Minibinder variants against an Actinomycetes acyl carrier protein

The starting design was a 79-residue minibinder that sat with its first strand along a strand of the target, an acyl carrier protein from an Actinomycetes bacterium, and its helix against a target helix. All structures and changes in binding described here came from computation, not experiment.

Target sequence: MIEVKIDVKLTSDRQLLNTDPVDIFDALAEVFFDDESVTEQDMAADYGIMKIDMDMWVSTNSVEEAFAIGVQAVKAAISAAAKQVPWVSAEIDSISAGQLEAA

Starting binder sequence: LLLLIEFRIGKYRFRIMFFPIENDEDGDQDITIIVERLDDGKEILEVEGLLEGEPSNEELKELIKEIKEEVEEKIEEEQ

The binder's Leu4 and Glu6 made backbone hydrogen bonds to target Ile95, with Glu6 also bonding to Ala97. Between and beside them, binder Leu3, Ile5 and Phe7 covered a hydrophobic surface formed by the target's Ile92, Ile95, Phe67 and Val63. From the binder's helix, Asn57 met target Ala68 and Val71, Lys61 and Ile64 leaned on target Glu64, and Lys68 formed a salt bridge with that same glutamate. Each variant was compared with the incumbent, the best design up to that point.

1. The first variant combined Leu2Phe and Glu6Val. Binder Leu2 had only grazed target Ile92 and Asp93, while Glu6 had paired with the backbone of Ile95 and Ala97. The modelled interface deteriorated sharply, leaving no reliable placement for the binder. Valine can make the same backbone bonds and usually suits a strand, so the old contacts did not explain the loss, and neither swap could be singled out.

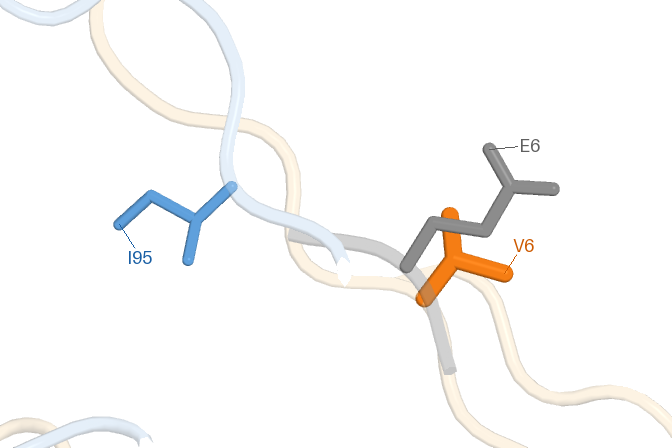
Glu6Val near target Ile95, with the variant laid onto the earlier pose, the old side chain in gray, the new one in orange and the target residue in blue. Here and below, any dashes link polar atoms that lie close in one sampled model; the discussion ignores those that don't recur across predictions.

2. Leu4Phe and Glu6Tyr put aromatic rings on the binder residues that had bonded to the main chain of target Ile95 and Ala97. Predicted binding was far weaker, and again no convincing complex emerged. Side chains alternate along a strand, so these should have pointed away from the face carrying Ile5 and Phe7. The rings may have made the opposite face sticky without adding useful packing.

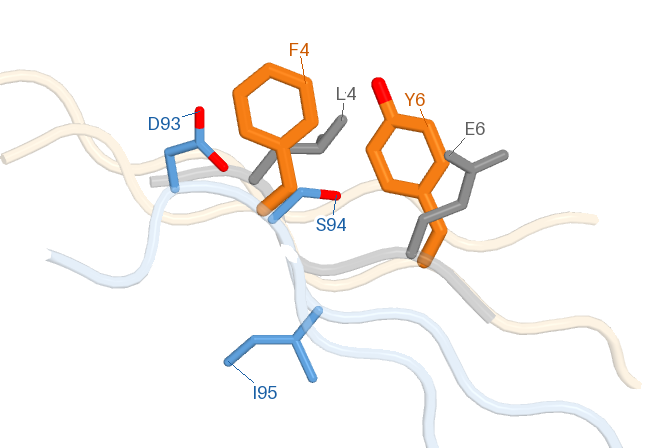
Leu4Phe and Glu6Tyr, superimposed on the earlier pose, with target Asp93, Ser94 and Ile95.

3. Asn57Ala shortened a binder helix residue that had hydrogen-bonded to the backbone of target Ala68 and rested on Val71. This single swap was predicted to strengthen binding greatly, and the variant became the incumbent. Ala57 nestled against target Ala68, Val71 and Gln72. Further away, binder Leu3 gained contact with target Ser94, while Arg8 made a backbone bond to target Leu100 and Ile9 packed against it. A small, helix-favoring side chain probably fitted this largely nonpolar spot better than an amide, letting the whole binder settle despite the lost hydrogen bond.

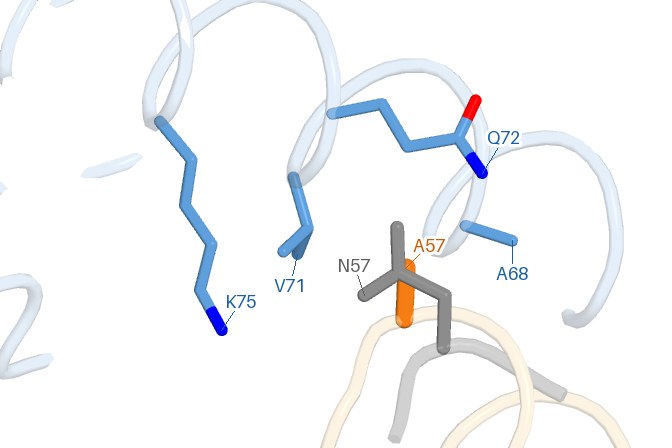
Asn57Ala with target Ala68, Val71, Gln72 and Lys75.

4. Next came Leu4Glu with Glu6Leu. In the incumbent, binder Leu4 paired with the backbone of target Asp93 and Ile95, and Glu6 with Ile95 and Ala97. The combination was predicted to be severely damaging. The binder moved to another site, where Leu6 packed against target Phe25 and Phe33 and bonded to the backbone of Met43. Binder Glu4 met target Phe25, Ala45 and Tyr47, but lay near the like charge of Asp26. The new leucine may have encouraged this competing arrangement.

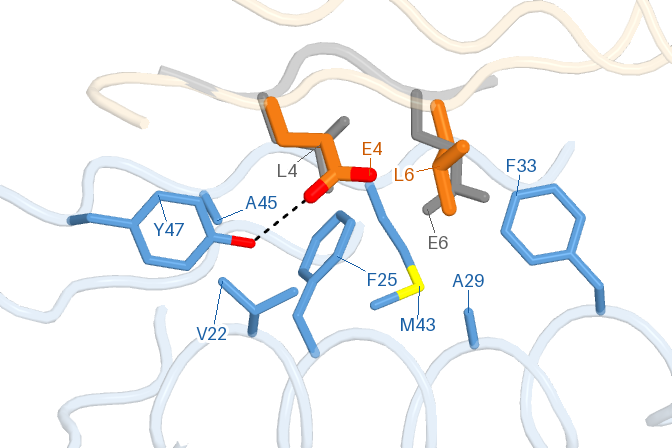
Leu4Glu and Glu6Leu, with the old binder laid onto the new pose, among target Val22, Phe25, Ala29, Phe33, Met43, Ala45 and Tyr47.

5. Leu3Ile was paired with Glu6Leu. Binder Leu3 had lain along the target strand from Ile92 to Ile95, and Glu6 had bonded to Ile95 and Ala97. The swaps were predicted to destabilize the complex badly, and the binder could not be placed with any certainty. Every variant with a more hydrophobic residue at position 6 had now fared poorly, which cast suspicion on that change, although another swap had always accompanied it.

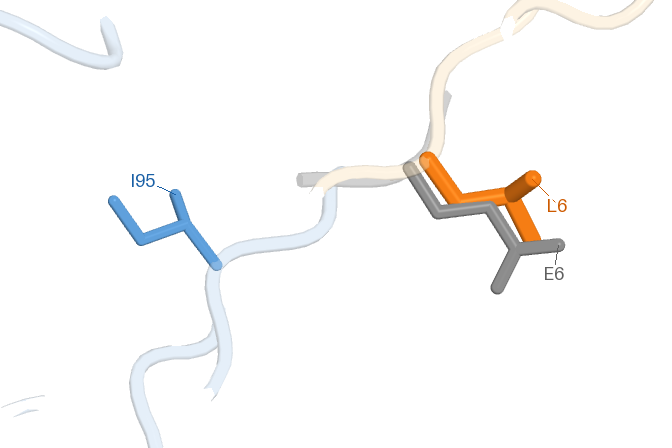
Glu6Leu beside target Ile95, with the variant overlaid on the earlier pose.

6. This variant carried Leu51Phe and Lys61Phe. Binder Leu51, in the fourth strand, had made no lasting contact with the target, whereas Lys61 had lain over target Glu64, Glu65 and Ala68. The modelled interface clearly improved, and the variant took over as incumbent with both swaps. Phe61 covered the same target residues, and Phe51 stayed out of the interface. Binder Phe7 gained target Leu100, while Arg8 and Gly10 lost their backbone bonds to it. The ring at 61 may have packed better on the alanine and the glutamates' carbon stems, or Phe51 may have firmed up the binder's fold; the two effects could not be separated.

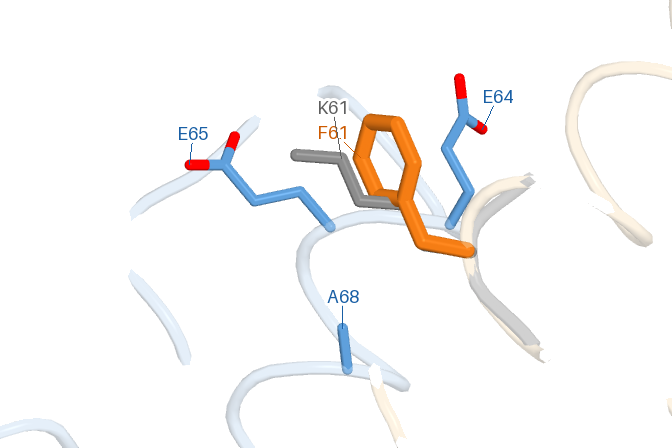
Lys61Phe with target Glu64, Glu65 and Ala68.

7. Arg8His altered a binder strand residue that only brushed target Leu100. Predicted binding was essentially unchanged, and the incumbent stayed. Histidine made equally little contact, suggesting that arginine's length and charge had contributed little here.

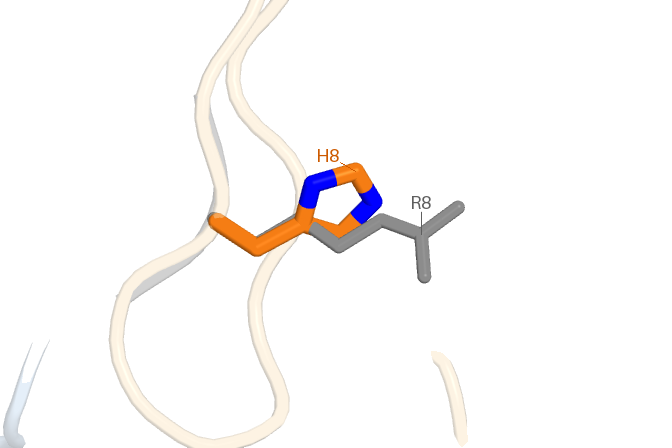
Arg8His, with no target residue near enough to be drawn.

8. Leu4Glu was tried alone, at the binder position paired with target Asp93 and Ile95. It was predicted to be tolerated, though without a gain that would displace the incumbent. Glu4 kept the backbone bonds, and binder Arg8 and Gly10 regained theirs to target Leu100. Position 4 seemed to work mainly through its main chain. This also pointed toward Glu6Leu as the trouble in variant 4, though that variant had a different parent.

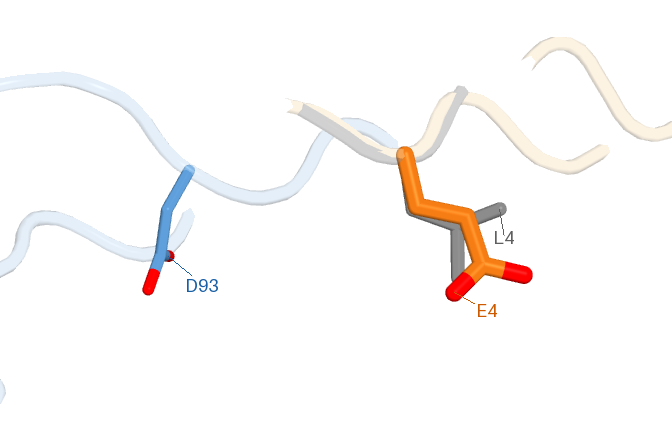
Leu4Glu next to target Asp93.

9. Arg8Phe and Phe61Arg changed the binder residue skimming target Leu100 and the ring lying on target Glu64, Glu65 and Ala68. The modelled interface held about level, and neither swap was kept. Phe8 remained marginal, while Arg61 packed on Glu64 and Ala68 but no longer on Glu65. Arginine's long stem may have stood in for the ring, so an aromatic at 61 did not appear essential.

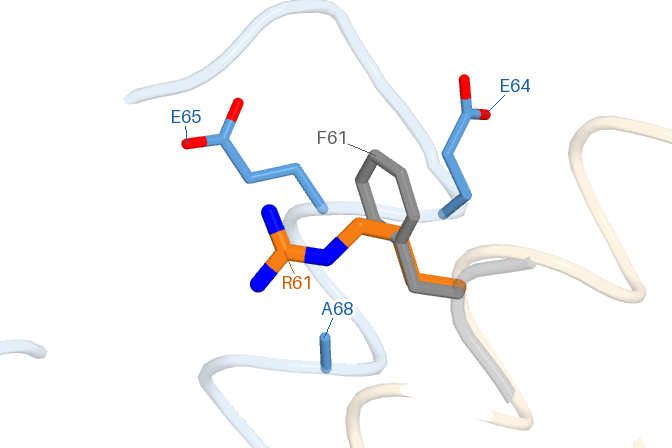
Phe61Arg with target Glu64, Glu65 and Ala68.

10. Ile5Pro replaced the binder residue that packed against target Phe67 and Ile95 in the middle of the paired strand. It was predicted to weaken binding drastically, and no dependable binding arrangement remained. Proline lacks a backbone amide hydrogen and fits poorly within a sheet, so it probably distorted the strand as well as removing a central hydrophobic contact.

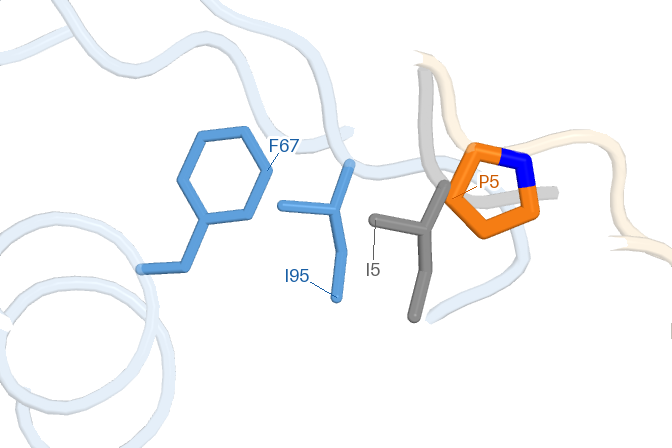
Ile5Pro, placed on the earlier pose, with target Phe67 and Ile95.

11. Glu6Asp trimmed one methylene from the binder residue bonded to target Ile95 and Ala97. Predicted binding hardly moved, so the incumbent was retained. Asp6 kept the pairing with Ile95 but not Ala97. Binder Arg8 reached target Gln99 and, with Gly10, bonded to the backbone of Leu100, while Phe7 lost touch with that leucine. The contrast with valine, tyrosine and leucine suggested that an acidic or polar character mattered more at position 6 than exact length.

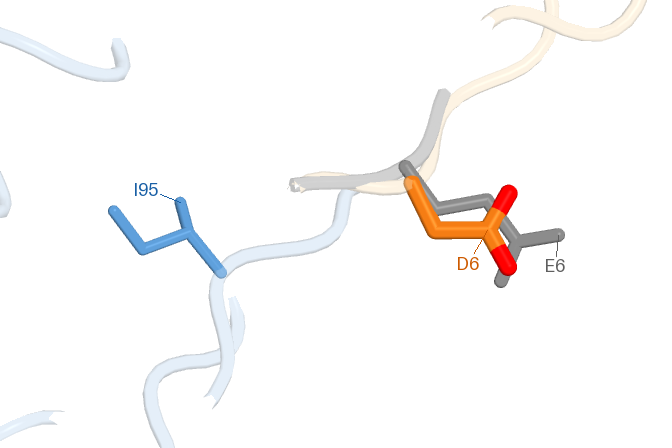
Glu6Asp beside target Ile95.

12. Leu4Glu returned, this time with Arg13Asn. Binder Leu4 had paired with target Asp93 and Ile95, and Arg13, in the second strand, had no persistent target contact. The pair was predicted to be neutral and was not carried forward. The contacts echoed variant 8, including the restored bonds to target Leu100, and Asn13 stayed clear of the target, which probably explained its lack of effect.

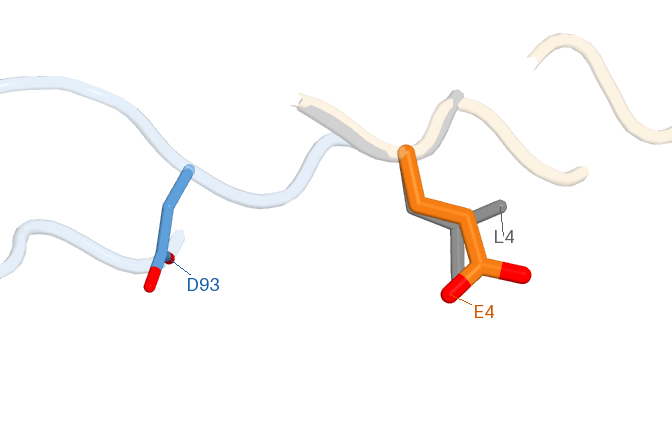
Leu4Glu and the neighboring target Asp93.

13. Gly10Ala added a methyl group to a binder loop residue that lightly touched target Leu100, Glu101 and Ala102. The modelled interface neither improved nor deteriorated appreciably, leaving the incumbent in place. Ala10 packed on Ala102 and, like binder Arg8, bonded to the backbone of Leu100, but binder Phe7 lost its contact there. The target's tail may have been flexible enough to trade one set of contacts for another.

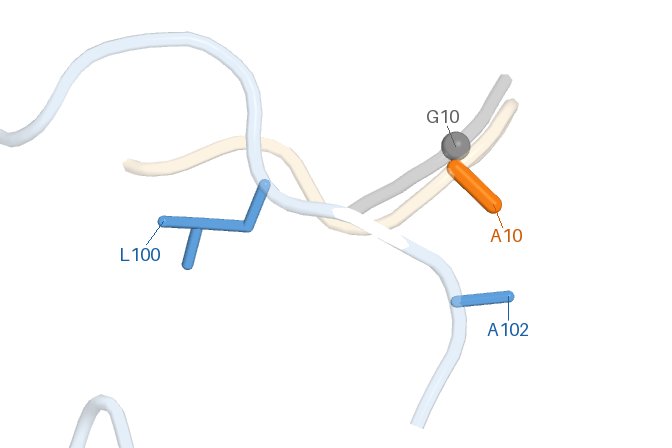
Gly10Ala with target Leu100 and Ala102.

14. Arg8Glu and Glu54Leu were made together. Binder Arg8 had been at the fringe of target Leu100, and Glu54, in a loop, had formed a salt bridge with target Lys75. Predicted binding stayed about the same, and the swaps were set aside. Glu8 remained peripheral and Leu54 found no regular partner. Binder Leu60 gained target Phe67, while Leu3 lost Ser94. The salt bridge seemed dispensable, perhaps because exposed ion pairs compete with water.

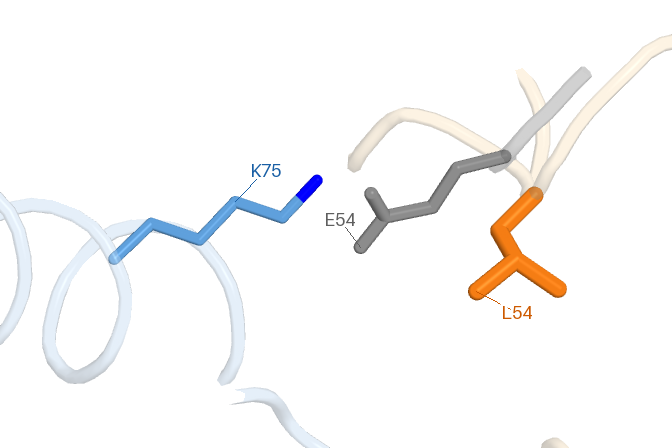
Glu54Leu near target Lys75.

15. Ile9Phe was combined with Phe61Arg. Binder Ile9 had packed against target Leu100, and Phe61 against Glu64, Glu65 and Ala68. Predicted binding was plainly weaker, so the incumbent stood. Phe9 made no sustained target contact, binder Phe7 also lost Leu100, and Leu3 lost Ser94. Arg61 touched Glu64 and Ala68, as in variant 9. Since it had been tolerated there, the bulkier ring at 9 was the likelier cause, though it was never tried alone.

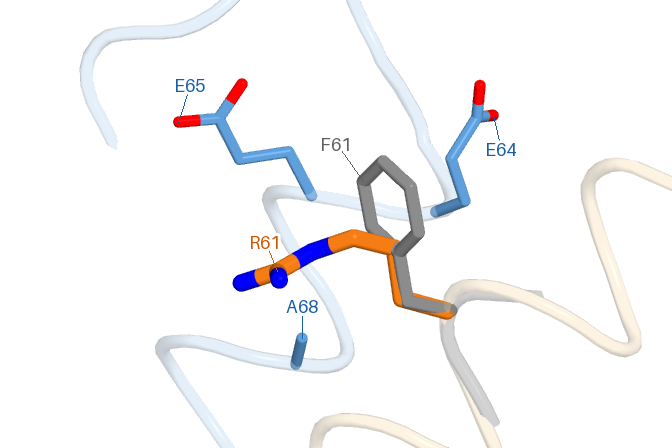
Phe61Arg alongside target Glu64, Glu65 and Ala68.

16. Leu3Met and Arg8Tyr changed the binder residue spanning target Ile92 to Ile95 and the one at the edge of Leu100. They were predicted to be tolerated but brought no advantage. Met3 kept Asp93 and Ile95 while losing Ile92 and Ser94, and Tyr8 scarcely met the target. A flexible hydrophobic chain apparently covered enough of the strand to replace leucine.

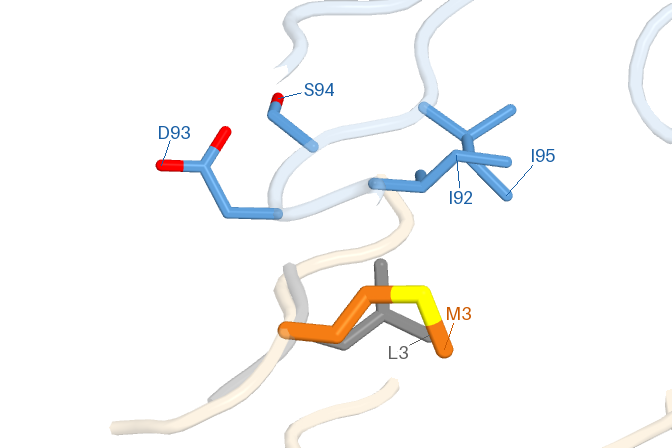
Leu3Met with target Ile92, Asp93, Ser94 and Ile95.

The best design overall was variant 6, carrying Asn57Ala, Leu51Phe and Lys61Phe. Its interface was modelled with confidence, and its predicted binding was far stronger than that of the starting design.

Final binder sequence: LLLLIEFRIGKYRFRIMFFPIENDEDGDQDITIIVERLDDGKEILEVEGLFEGEPSAEELFELIKEIKEEVEEKIEEEQ

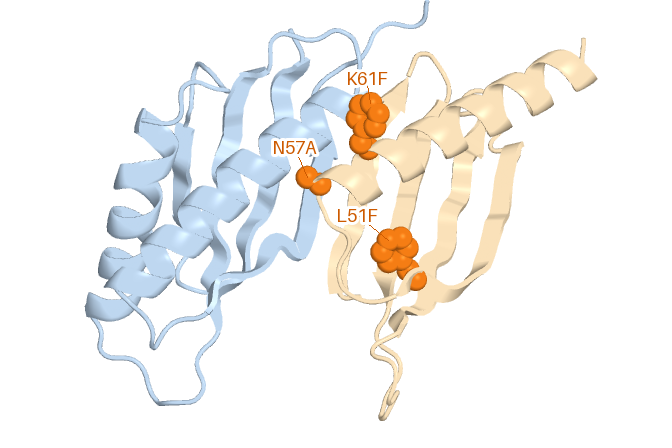
The whole final complex, with the target in pale blue, the binder in pale orange and the side chains that differ from the start as orange spheres.

For this target, the predictions favored an unbroken binder strand, paired through positions 4 and 6 with the backbone of target Asp93, Ile95 and Ala97. Its hydrophobic face carried the packing: leucine or methionine at 3, Ile5 on target Phe67 and Ile95, Phe7 on Val63, Phe67 and Leu100, and Ile9 on Leu100. Position 6 did best with an acidic residue, whereas 4 accepted leucine or glutamate and 8 accepted every residue tried.

On the binder's helix, the clearest preference was for a small alanine at 57, against target Ala68 and Val71. Phenylalanine or arginine served at 61, with Phe51 present in both cases. Binder Leu60 on target Val71, Ile64 on Phe67 and Lys68 paired with Glu64 completed that side, though they were never varied. The predictions argued against proline at 5 and the original asparagine at 57 and, less certainly because they came in paired swaps, against hydrophobic residues at 6 and a bulky ring at 9.